Interface mutations in a nanobody designed against Butyrivibrio poly(A) polymerase

This site on poly(A) polymerase from Butyrivibrio posed a mixed chemical problem. A binder had to cover hydrophobic side chains on a C-terminal helix while accommodating the polar backbone and charged residues of the neighbouring N-terminal strand and loop. All structures and outcomes described here were computed, and none came from measurement.

Target sequence, possibly a single domain of the enzyme: MVIDKLSDFEGFLEVVEQCKGEVELVTPEGDRLNLKSKLCQIIALSSVFPQIAEIPNVEVFAHQPEDMERIAKFLFK

Starting nanobody: QVQLQESGGGLVQAGGSLRLSCAASGNTSSVNSLGWYRQAPGKEREFVAAIFGDSSTVYADSVKGRFTISRDNAKNTVYLQMNSLKPEDTAVYYCASQNLEYWGQGTQVTVSS

In silico complex, binder last:
């Protein structure tokens, strides 16, 4: 799903922690981050988060349908 | 600024159908994801369905198989087709952008037994 600007990236990562499967974030520049990886979360918070906050669209892909619903509930909360 | 306007609500008997519309106007280029949530009196709001910038869709388990969300980009309008309605679907239905940045006034759906 291609989502609009994230306003709460830390809350988003907390929802990803609850997901059962892999969750990937793809930046407009083509960087692919596996958000279940603790190293990628540290990189995202320190390097990617400021850029994502300014970029209007990113792609989020959850491999499990249940996790897609979990993320969507967060985005419309 | 973006304005969202819901329509299509009403009174319907259990097992019936309604189609809700959400028309977007204003600077809509920054709003690519739209969703529906609902709230009954005395209850927390509940996510219903969303459609995203790539036209992918997500549904709450409580409505999956009965509701269908769709979009007409030429009209800047998102639809919620509600089939096999139940009394527990009774609520005010709101259209919203992601993070509830923009949201409508709501449309009442009442399902009688």
């Amino acid at each position: 799903m291609v989502i609009d600007k994230l306003s709460d990236f830390e809350g988003f990562l907390e929802v990803v922690e609850q997901c059962k499967g892999e969750v990937e974030l793809v930046t407009p520049e083509g960087d692919r981050l596996n958000l279940k990886s603790k190293l990628c979360q540290i990189i995202a918070l320190s390097s990617v988060f400021p850029q994502i906050a300014e970029i209007p669209n990113v792609e989020v892909f959850a491999h499990q349908p249940e996790d897609m619903e979990r993320i969507a509930k967060f985005l419309f909360k | 600024q973006v304005q969202l306007q819901e329509s299509g609500g009403g009174l319907v008997q259990a097992g019936g159908s309604l189609r809700l519309s959400c028309a977007a106007s204003g600077n809509t280029s920054s709003v690519n994801s739209l969703g529906w949530y609902r709230q009954a009196p005395g209850k927390e709001r509940e996510f219903v369905a969303a459609i995203f910038g790539d036209s992918s869709t997500v549904y709450a388990d409580s409505v999956k198989g009965r509701f269908t969300i769709s979009r007409d980009n030429a009209k800047n309008t998102v639809y919620l087709q509600m089939n096999s309605l139940k009394p527990e679907d009774t609520a005010v239905y709101y259209c919203a952008s992601q993070n509830l940045e923009y949201w409508g006034q709501g449309t009442q759906v009442t399902v009688s037994s």

Residues were numbered sequentially along each chain rather than by an antibody scheme. At each step a script mutated the best design so far, called the reference, and only improvements were carried forward.

Against the starting reference, D to A at position 54 with S to K at position 56 was predicted to leave the nanobody a far poorer binder. In CDR2, D54 had lain against target M1 and V2 and hydrogen-bonded to the V2 backbone, while S56 only grazed M1. The variant could not be placed reliably on the target. Alanine's inability to form that side-chain bond offered one explanation, although the lysine may have contributed.

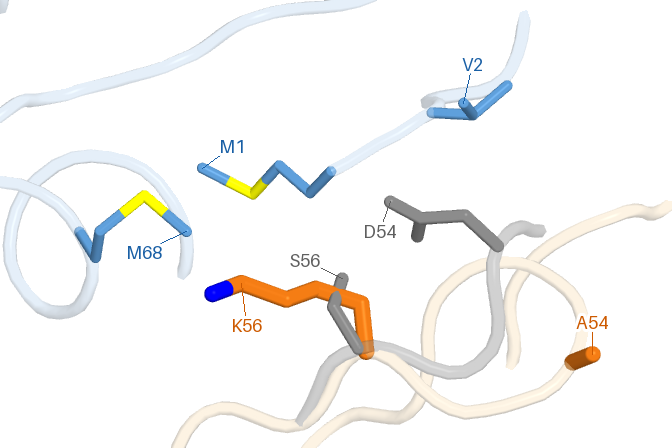
D to A at position 54 and S to K at position 56, overlaid on the reference pose near target M1, V2 and M68, with old side chains gray, new ones orange and target residues blue. Here and below, any dashes link polar atoms that lie close in one sampled model; the description keeps to bonds found in a majority of the models.

With L to Y at position 34 and G to D at position 53, the modelled complex appeared far less stable than the reference. L34 in CDR1 had brushed target F76, and G53 in CDR2 had shared a backbone hydrogen bond with target V2. No dependable binding mode remained, perhaps because of the larger ring, the new carboxylate or both.

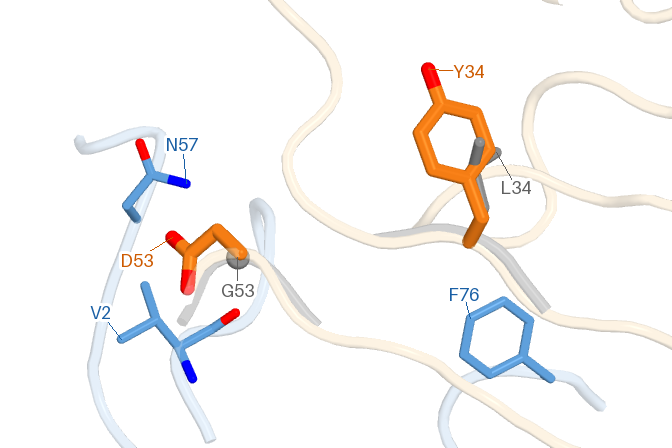
L to Y at position 34 and G to D at position 53, overlaid near target V2, N57 and F76.

The nanobody carrying N to V at position 32 and Q to G at position 98 fell far short of the reference in predicted binding. The backbone of N32 in CDR1 had hydrogen-bonded to target D4. Q98 in CDR3 had bonded to the backbone of target D4 and K5 and rested against D4 and L75. Removing this glutamine plausibly contributed to the variant's uncertain placement, but neither mutation was tested alone.

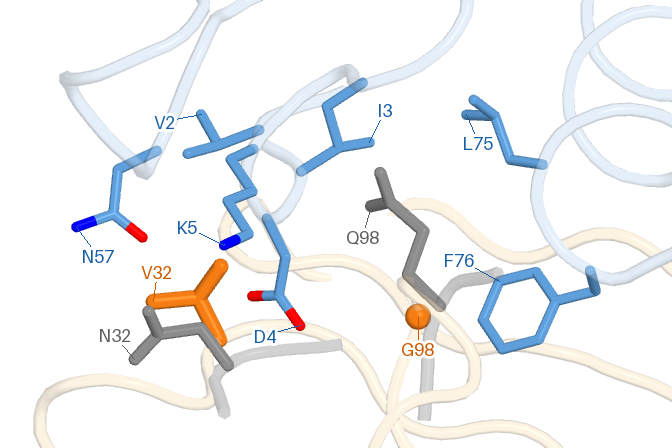
N to V at position 32 and Q to G at position 98, near target D4, K5 and L75.

N to Y at position 99 was a predicted gain for binding and entered the reference. In CDR3, N99 had hydrogen-bonded to target S7 and, backbone to backbone, to target L75. Tyrosine kept the L75 bond, bonded to the S7 backbone and packed against target K5, L6, S7 and F74. Its ring probably bridged loop and helix in a way the small amide could not.

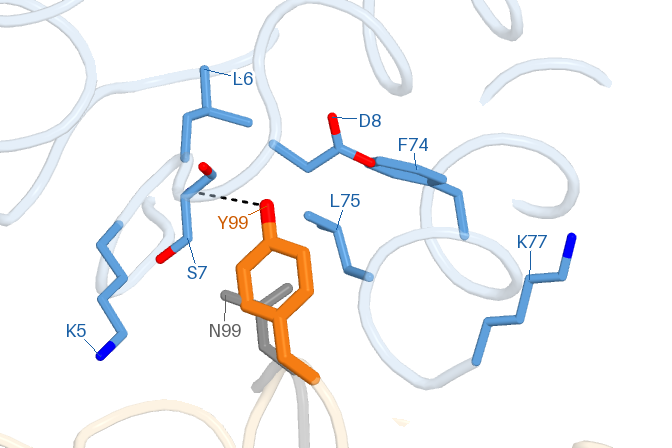
N to Y at position 99, near target K5, L6, S7, F74 and L75.

For S to N at position 33 with Y to K at position 99, binding was expected to fall sharply. S33 in CDR1 had hydrogen-bonded to the target V2 backbone and, through its own backbone, to target D4. The variant had no well-defined position on the target. Asparagine may have crowded the strand, or the flexible lysine may have failed to reproduce the ring's packing.

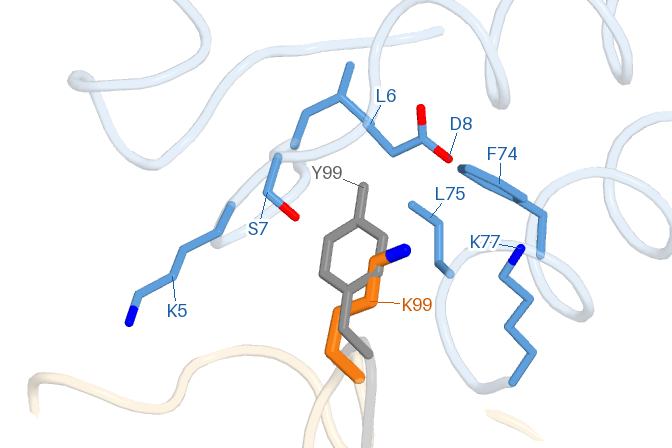
Y to K at position 99, near target K5, S7, F74 and L75.

S to T at position 56 was expected to leave the complex essentially unchanged, so the reference stood. Serine had made glancing contact with target M1 and V2, whereas threonine packed against M1. The extra methyl group apparently added too little to matter.

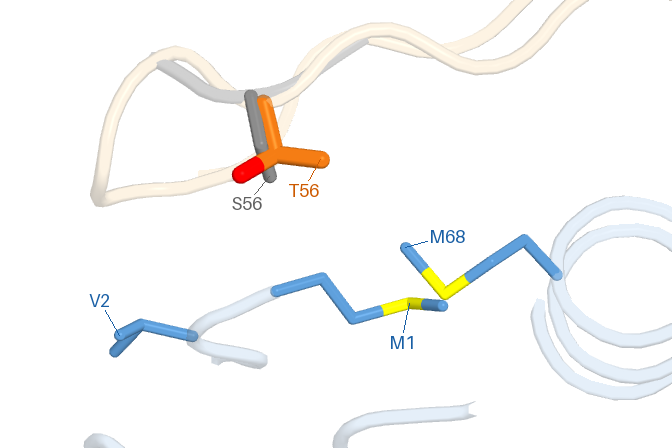
S to T at position 56, near target M1, V2 and M68.

Against the reference, G to V at position 53 was predicted to make a better binder, and it was kept alongside Y99. Valine preserved the backbone bond to target V2 and added packing against target V2, I3 and D4, although binder Q98 lost contact with I3. A compact hydrophobic side chain seemed able to cover the strand without disturbing the backbone pairing.

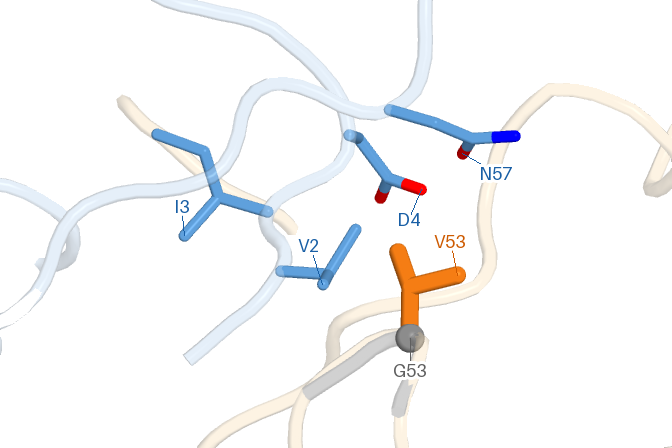
G to V at position 53, near target V2, I3, D4 and N57.

Carrying G to F at position 35, the computed complex appeared much less stable than the reference. This CDR1 glycine had been just within reach of target F76, and with phenylalanine no convincing arrangement emerged. There was probably no room for another ring, either beside the target or within the nanobody fold.

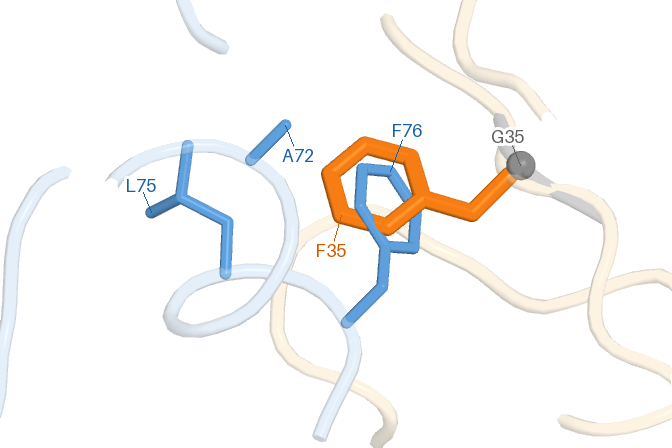
G to F at position 35, overlaid near target A72, L75 and F76.

The variant with Y to S at position 99 greatly underperformed the reference in modelled binding. Tyrosine had engaged target K5, S7, F74 and L75, while serine held no lasting contact. Binder R45 also lost its hydrogen bond to the target K77 backbone, and binder E101 its salt bridge to target K5, suggesting that the ring steadied the surrounding interface.

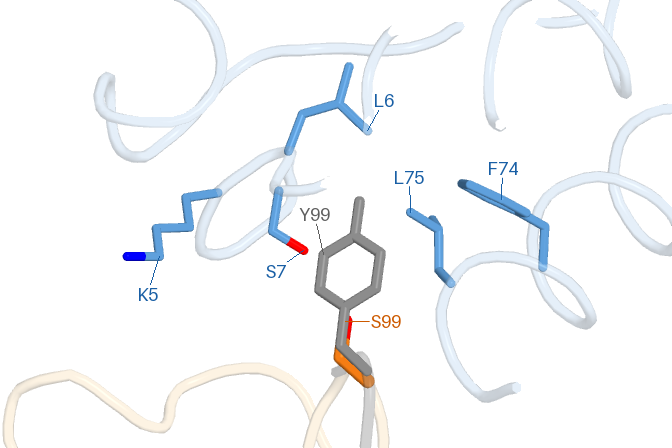
Y to S at position 99, near target K5, L6, S7, F74 and L75.

S to D at position 55 with S to T at position 56 was a computed gain for binding, and both CDR2 mutations joined V53 and Y99 in the reference. T56 again settled against target M1, while neither residue at position 55 had persistent target contact. Threonine alone had been neutral, but that step preceded V53, so credit could not be assigned. The contacts did not fully explain the gain.

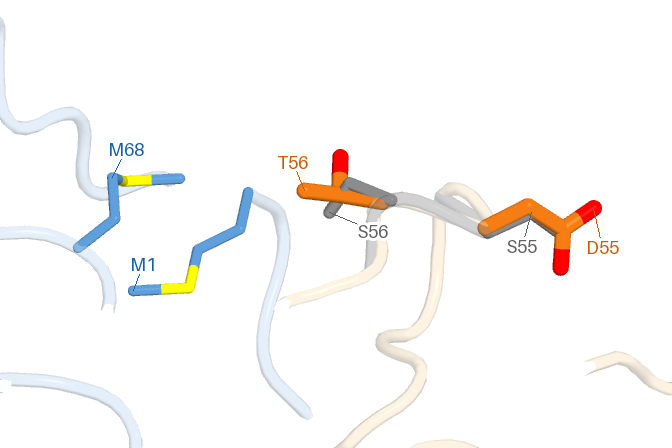
S to D at position 55 and S to T at position 56, with target M1 and M68.

For G to Q at position 35 with S to L at position 97, binding was expected to drop steeply. G35 and the CDR3 residue S97 had each touched target F76 only lightly, and enlarging both left the binding mode unresolved. Crowding was a plausible cause, consistent with the earlier phenylalanine at position 35.

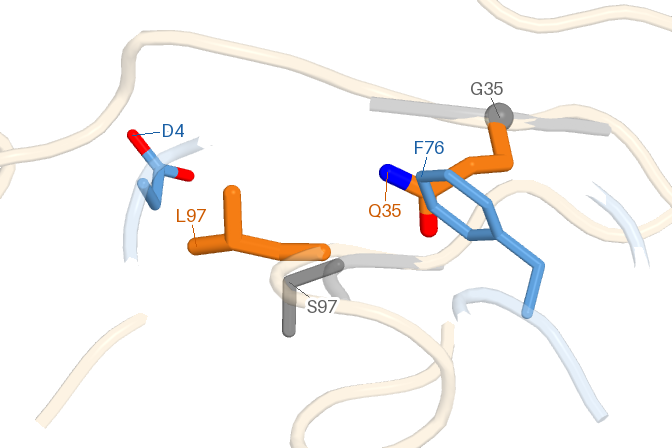
G to Q at position 35 and S to L at position 97, overlaid near target D4 and F76.

S to P at position 33 with V to T at position 58 was expected to weaken the complex greatly. The S33 backbone had bonded to target D4, and V58 in CDR2 had rested on target M68, E69 and A72. The variant could not be positioned with confidence. Either proline's missing amide hydrogen or threonine's hydroxyl in a formerly nonpolar contact could have been responsible.

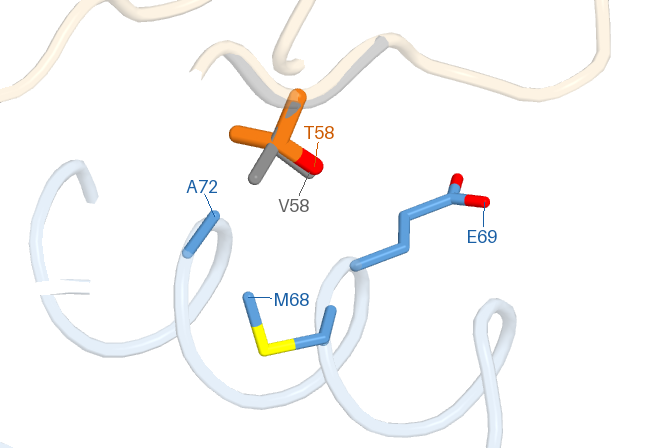
V to T at position 58, overlaid near target M68, E69 and A72.

Against the reference, D to Y at position 54 with L to W at position 100 was predicted to give a much poorer binder. D54 had held target M1 and V2, and L100 in CDR3 had lain against target F76 and K77. No reliable complex resulted, possibly because the aspartate's hydrogen bond was gone or because a bulky ring did not fit.

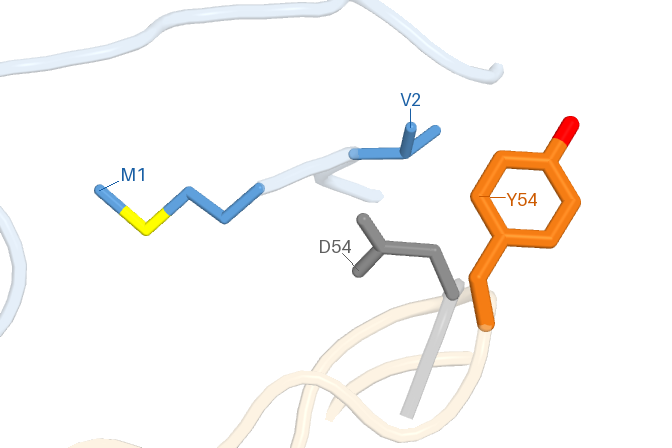
D to Y at position 54, overlaid near target M1 and V2.

With only D to V at position 54, the modelled complex appeared far less stable than the reference. Its geometry became uncertain, and this time the effect belonged to position 54 alone. Valine could offer packing to target M1 and V2 but no side-chain hydrogen bond, which suggested that the aspartate's bond to the V2 backbone mattered.

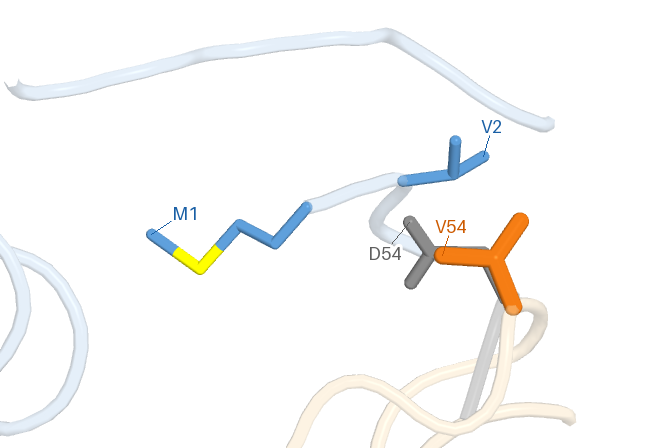
D to V at position 54, overlaid near target M1 and V2.

The nanobody carrying A to L at position 96 lagged far behind the reference in predicted binding. Both side chains at this CDR3 position only skimmed target F76, but other contacts shifted. Binder F47 lost target F76, binder Q98 stopped packing against target D4, and binder Y99 lost its bond to the target S7 backbone. New contacts from binder Y37, F47 and Y99 to target K73, E69 and D4, respectively, did not compensate. The larger residue had probably nudged the partners out of register.

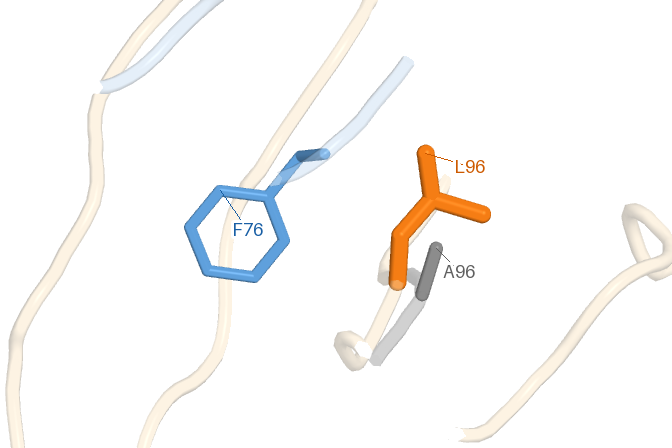
A to L at position 96, near target F76.

Y to S at position 99, repeated with D55 and T56 present, was a large predicted loss for binding. Serine now kept the backbone bond to target L75, but the ring's packing and S7 hydrogen bond disappeared, as did the packing of binder Q98 against target D4. The backbone bond alone thus seemed insufficient.

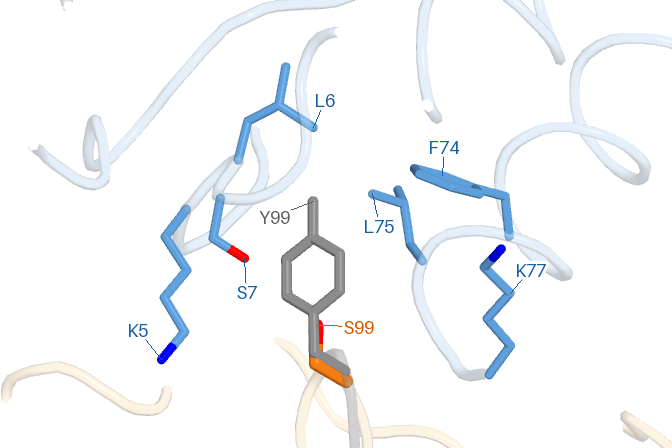
Y to S at position 99, near target K5, S7, F74, L75 and K77.

For L to D at position 100, binding was expected to fall substantially. Leucine had covered target F76 and K77, whereas aspartate scarcely reached K77 and formed no salt bridge. Nonpolar contact with the ring and lysine chain apparently mattered more here than complementary charge.

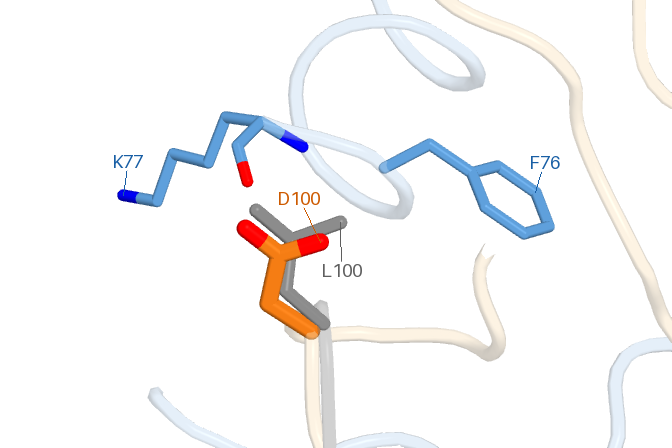
L to D at position 100, near target F76 and K77.

The best design overall carried V53, D55, T56 and Y99. Its interface was modelled with confidence, and it was predicted to bind far better than the starting nanobody.

Final sequence: QVQLQESGGGLVQAGGSLRLSCAASGNTSSVNSLGWYRQAPGKEREFVAAIFVDDTTVYADSVKGRFTISRDNAKNTVYLQMNSLKPEDTAVYYCASQYLEYWGQGTQVTVSS

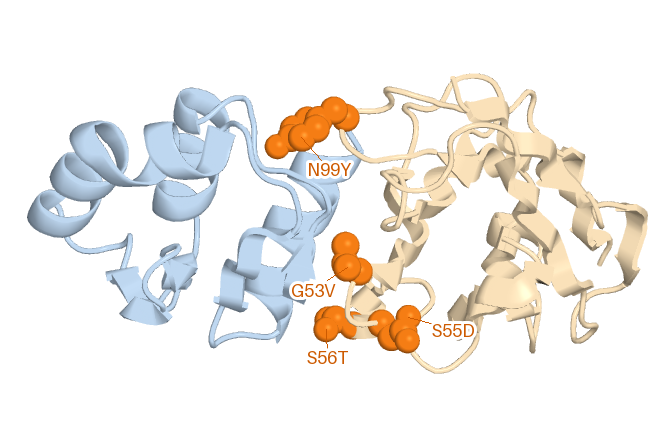
The whole final complex, with the target pale blue, the binder pale orange and side chains that differ from the start as orange spheres.

Along the target's N-terminal strand and loop, the predictions favored hydrogen bonds supported by compact packing. Binder D54 and Q98 supplied polar side chains to the target backbone, the backbones of binder N32 and S33 held target D4, and binder V53 both paired with the strand and covered it. Binder D55 and T56 helped when introduced together. Against the target helix, the favored design presented aromatic and aliphatic side chains: binder F47, A50, F52 and L100 surrounded target F76, and binder V58 met target M68 and A72, although positions 47, 50 and 52 were never varied. Between the two regions, the predictions favored tyrosine at binder position 99, able both to pack and to hydrogen-bond.

The predictions argued against replacing binder D54 with a hydrophobic residue, shrinking Y99 or putting an acid in place of L100. They also favored keeping binder positions 35 and 96 small, since light contact with target F76 did not appear to mean there was room to fill.